# Reading the interface between a minibinder and a response regulator

The binder covers one face of a target helix and the loop that follows it, a surface where nonpolar side chains lie among charged ones. The target is a response regulator from Methylobacteriaceae, possibly a single domain of it, and the binder has 71 residues. All structures and binding outcomes here are predictions, with no measurements behind them.

Target sequence: MSYRPPLPKGTIGVLVVEDETLLLMETADAFAAAGTAVFEARHADEAMIILAGRDDISVVVTDLDMPAGQVSGRQLVDTILARWPEIGVVISSGAPTGQGGLLSERIRFVHKPCRPDDLVNAAFAIVSHLTGSF

Starting binder: PPPTPEDYRTVEQNMEAFVRIIADNGVPFDRLGPEDFLIFGGDDPPVRRLMREAWPEVRRRYDAEVARRRQ

Folding the sequences together gives this model.
Amino acid sequence: MSYRPPLPKGTIGVLVVEDETLLLMETADAFAAAGTAVFEARHADEAMIILAGRDDISVVVTDLDMPAGQVSGRQLVDTILARWPEIGVVISSGAPTGQGGLLSERIRFVHKPCRPDDLVNAAFAIVSHLTGSF
Amino acid sequence: PPPTPEDYRTVEQNMEAFVRIIADNGVPFDRLGPEDFLIFGGDDPPVRRLMREAWPEVRRRYDAEVARRRQ
């Protein structure tokens, strides 16, 4: 069955956006092992489509260094912040960002190199902050 | 400008990709519109025009893909 039903109450939905197949699999496996429901996208275009049709995703984990398709990783983040106010974003990047390390209640940066567990921890920190509980 | 044979091939590839993504991720088709599909057309007006016209075919392919996966 290709259709996935809505998530059980209390289940955290995570969308992992990563163009490298092995890294996507490793990151998705880490989130699944942490008890989240994992959705996968190979680039920002795919992520936009998934987000447009699902309402049970709480956090997006995206790599800003991935090659741009029609939509860049930065455009994806900007769109999430504007269009889906309840969704948090974990951003991984190997380059210094212009954000200066400022943590908003919806965004966390994880600098590369990082372990998949670092991304999981950042995602749960965002969800805990946004919901007032974890 | 009129669409080229390459534009039609691109639209075909975009339909296949779109259907696969939404089927793989359990996205209900009824929550999506042609503008979501047009993301794959980028800033290419002949491709985008063809993609908009193809939206009813995307539905048919989605239905066929879901039926295939049930088998």

At the start, binder helix 1 places F18, I21 and N25 against target E46, I49 and I50. The following loop meets target residues A52 through D55, and helix 2 sets I39 and F40 against target D45, M48 and I49. Every mutation is in the binder, and each variant is built on and compared with the running best, initially this design.

## F18→S

With F18→S in helix 1, predicted binding is greatly reduced. Phenylalanine rests on target I49, whereas the serine variant has no reliable bound position. A small polar side chain probably cannot cover that nonpolar surface.

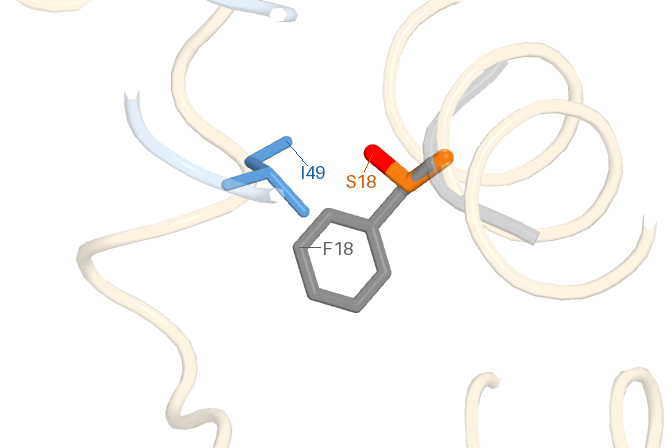
F18→S beside target I49, with the old side chain gray, the new one orange and the target residue blue. The close-ups each come from a single predicted structure, whose polar contacts are dashed; the text follows the consensus of the predictions, so the two can differ.

## F40→E

F40→E in helix 2 is much less likely to bind, by the model. The ring lies against target D45 and I49; with glutamate, the complex becomes uncertain. Lost packing and repulsion from target D45 are plausible causes.

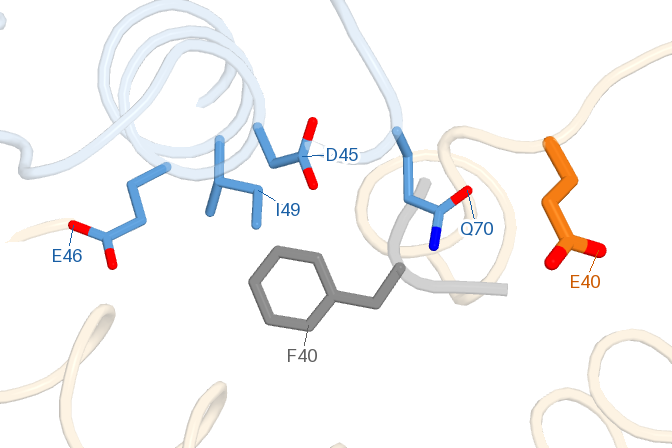
F40→E, overlaid on the earlier pose, with target D45, E46, I49 and Q70.

## D36→R

The helix 2 variant D36→R is predicted to bind far more weakly. Aspartate only grazes target I49, A52 and R83, yet its replacement leaves no dependable pose. Placing a positive charge near target R83 may be responsible. The starting design remains the running best.

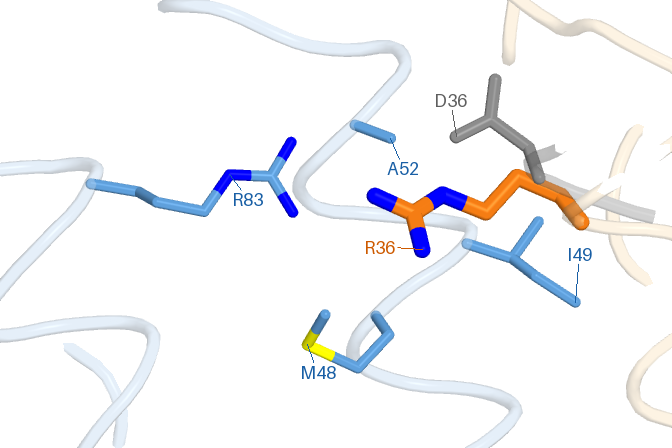
D36→R with target M48, I49, A52 and R83.

## D24→N and P46→V

Combining D24→N in helix 1 with P46→V in helix 3 greatly improves predicted binding. Neither original residue touches the target consistently; N24 now brushes target R4, while V46 has no lasting contact. Elsewhere, binder N25 gains packing on target F39, and binder V66 on target S2. The benefit may be indirect, and neither mutation can be credited alone. Both are carried forward.

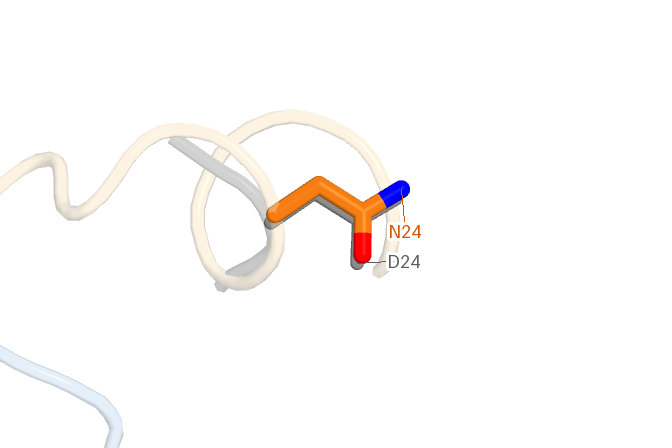
D24→N, with no target residue near enough to draw.

## A23→L

A23→L in helix 1 leaves predicted binding essentially unchanged. Alanine has no persistent contact, and leucine just reaches target S2 and R4. Binder V27 also gains contact with target R54, without evident benefit. The mutation is not kept.

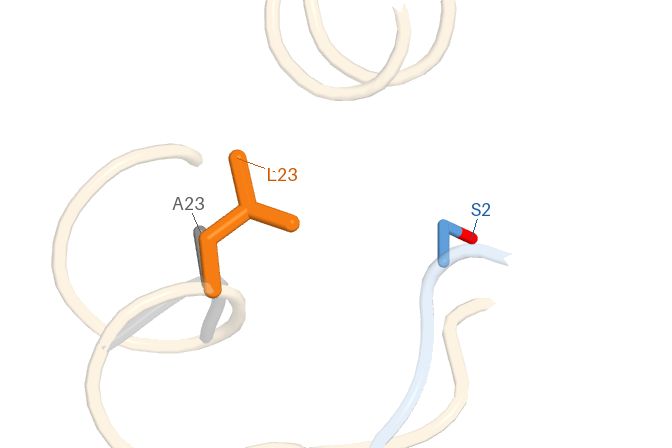
A23→L near target S2.

## V27→H

The loop variant V27→H is much less likely to bind, by the model. Valine sits against target G53, but the histidine variant cannot be placed reliably. A polar ring may fit poorly so close to the target backbone.

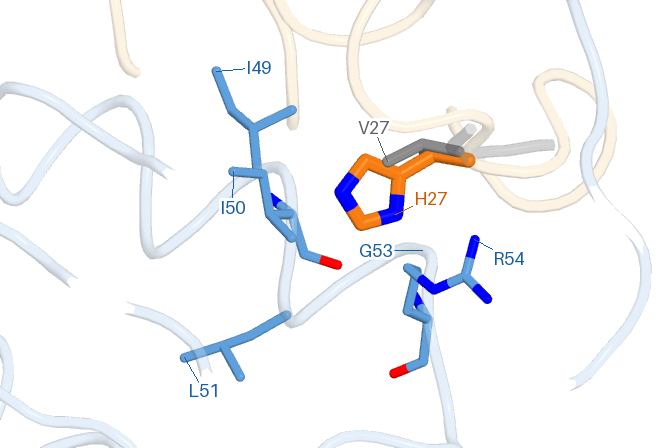
V27→H, overlaid on the earlier pose, with target I49, I50, L51, G53 and R54.

## N24→T and F40→I

The variant with N24→T and F40→I is predicted to bind more weakly and is set aside. Threonine loses the light touch on target R4. Phenylalanine covers target D45, E46 and I49, of which isoleucine retains only D45. Binder I21 and I39 pick up target I49, but binder N25 loses its packing on target F39 and a hydrogen bond to the backbone of target E40. Either mutation could be responsible.

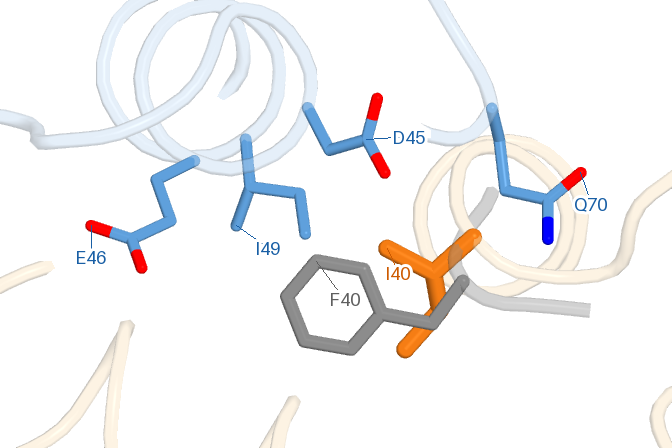
F40→I with target D45, E46, I49 and Q70.

## F40→L

With F40→L alone, the design is predicted to bind more tightly. Leucine keeps the contact with target I49 and gives up those with D45 and E46. Binder I21 gains packing on target I49, and binder I39 on target M48, although binder N25 leaves target F39. The smaller side chain may let its neighbours settle onto the helix. This becomes the running best.

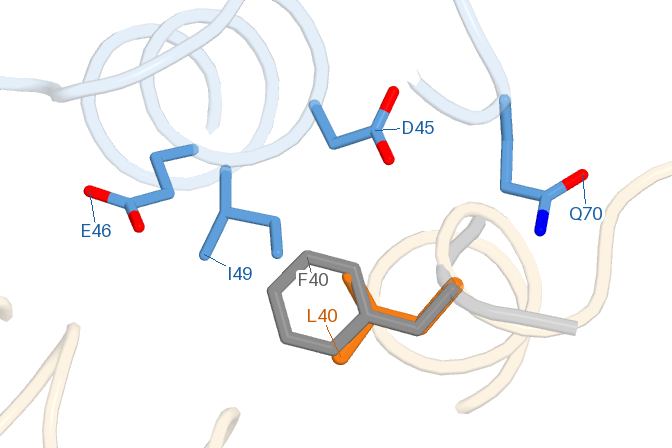
F40→L with target D45, E46, I49 and Q70.

## I21→R and L40→M

Together, I21→R and L40→M sharply reduce predicted binding. Isoleucine lies across target E46, I49 and I50, and leucine meets I49; the variant has no trustworthy pose. A charge within this cluster is a plausible cause, but methionine's effect cannot be separated.

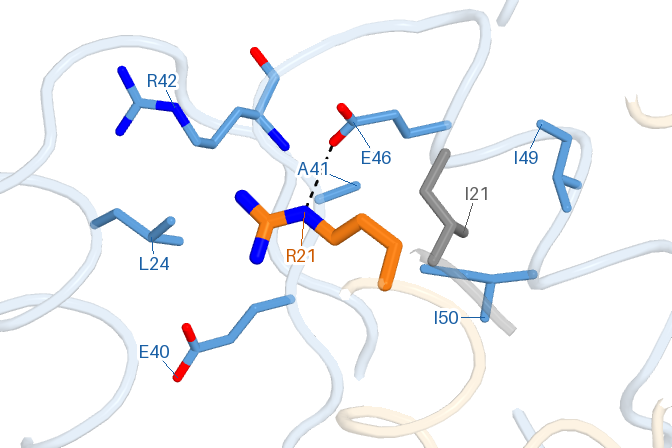
I21→R with target residues including R42, E46, I49 and I50.

## V66→L and R70→L

Predicted binding is about the same with V66→L and R70→L in helix 3. Packing on target S2 fades to a light touch at position 66, and position 70 loses its marginal contact with target M1. These contacts seem peripheral, and neither mutation is retained.

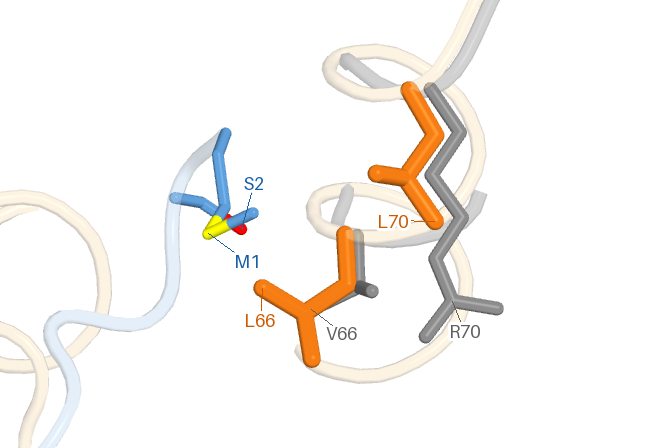
V66→L and R70→L near target M1 and S2.

## G26→M and V27→G

The loop variant with G26→M and V27→G is predicted to bind much more weakly. Position 26 exchanges a backbone hydrogen bond to target R54 for packing on target I49, I50 and G53. Position 27 leaves target G53 and merely skims Y3 and R4. Even a new salt bridge from binder D36 to target R83 does not compensate. Moving the glycine may distort the loop, and the running best stands.

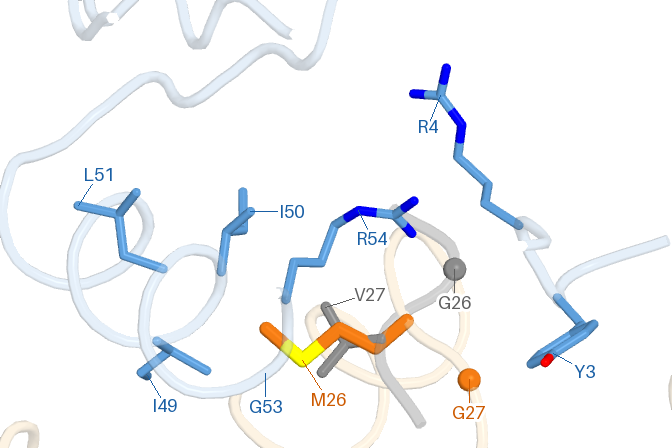
G26→M and V27→G with target residues including Y3, R4, I49, I50, G53 and R54.

## V27→I

V27→I improves predicted binding. Isoleucine preserves valine's contact with target G53 and extends to R54. Binder L32 also gains target G53, while binder G26 loses its hydrogen bond to target R54. The extra carbon probably fills space while preserving valine's branched, nonpolar character. The mutation joins the running best.

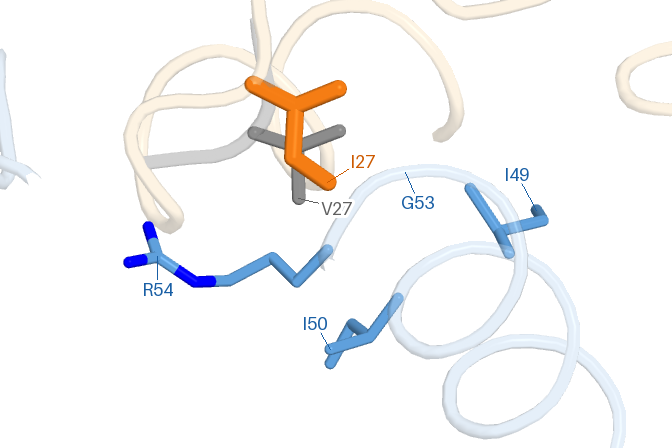
V27→I with target I49, I50, G53 and R54.

## I39→R

I39→R in helix 2 is predicted to bind far more weakly. Isoleucine contacts target D45 and M48. Arginine keeps only M48 and brings its positive charge close to target R83, which suggests repulsion.

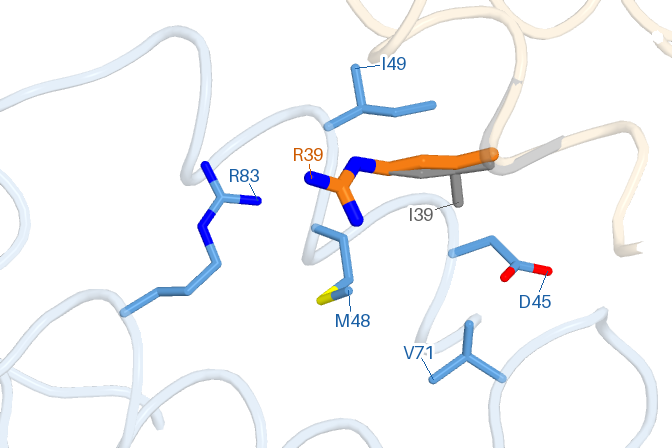
I39→R with target D45, M48, I49, V71 and R83.

## F18→E and L40→A

With F18→E and L40→A, the design is much less likely to bind, by the model. Both original side chains cover target I49, and without them no convincing complex emerges. Lost nonpolar packing is the likely reason, though each mutation's share is unknown.

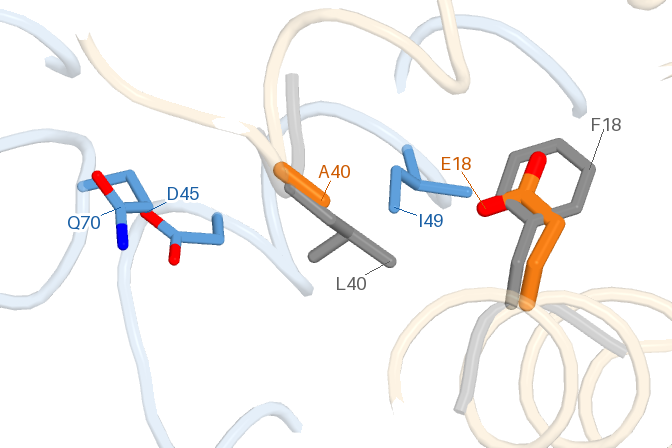
F18→E and L40→A, overlaid on the earlier pose, with target D45, I49 and Q70.

## L40→E

L40→E greatly reduces predicted binding. Leucine rests on target I49, whereas glutamate holds no consistent contact. As with F40→E, an acid appears ill suited to a nonpolar site beside target D45.

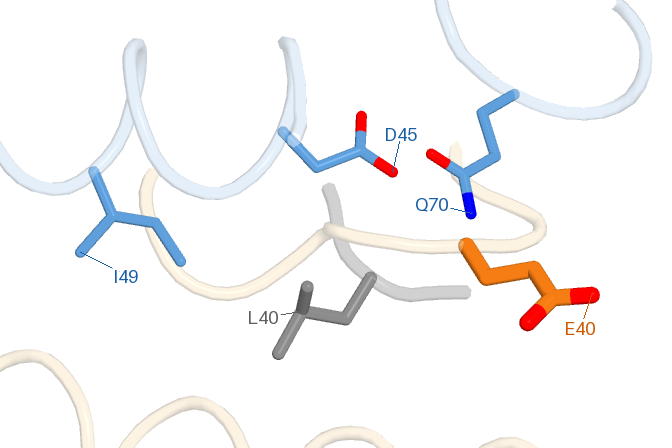
L40→E with target D45, I49 and Q70.

## A23→V and L32→V

A23→V in helix 1 and L32→V in the loop leave predicted binding about level. Position 23 loses a faint contact with target S2. Position 32 goes from packing against target A52 and G53 to grazing G53, so it appears to tolerate some shortening. Neither mutation is kept.

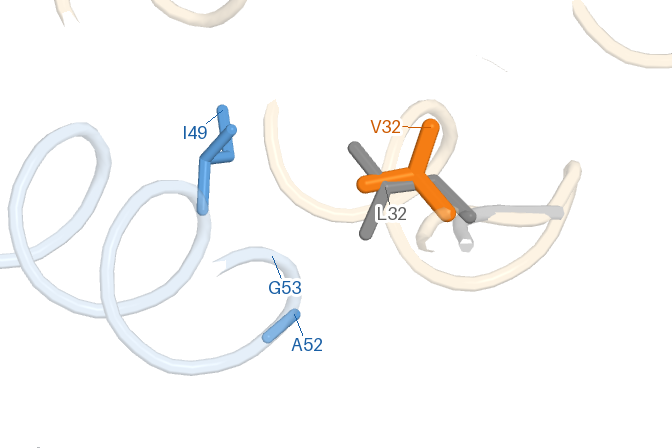
L32→V with target I49, A52 and G53.

## The final design

The overall best carries D24→N, V27→I, F40→L and P46→V. It is predicted to bind much more tightly than the start, with a confidently modelled interface.

Final binder: PPPTPEDYRTVEQNMEAFVRIIANNGIPFDRLGPEDFLILGGDDPVVRRLMREAWPEVRRRYDAEVARRRQ

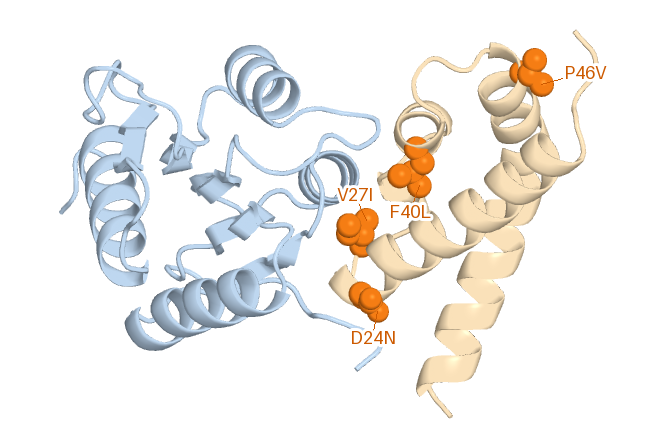
The final complex, with the target pale blue, the binder pale orange and side chains that differ from the start as orange spheres.

## What this target wants from a binder

The predictions favor nonpolar side chains around target I49, supplied by binder F18, I21 and L40, with binder I39 covering target D45 and M48. Fit seems to matter more than bulk, since leucine outperforms phenylalanine at position 40. Near target G53 and R54, they favor isoleucine at binder position 27, while binder N25 and R31 provide hydrogen bonds whose importance is untested. Binder N24 and V46 are favored as a pair, and the mutations tried at positions 23, 32, 66 and 70 make little difference.

In the binder, the predictions argue against serine at 18, glutamate at 40, histidine at 27, the G26→M and V27→G pair, and arginine at 36 or 39, near target R83. Charges at 18 and 21 are also suspect, although each appears only alongside another mutation.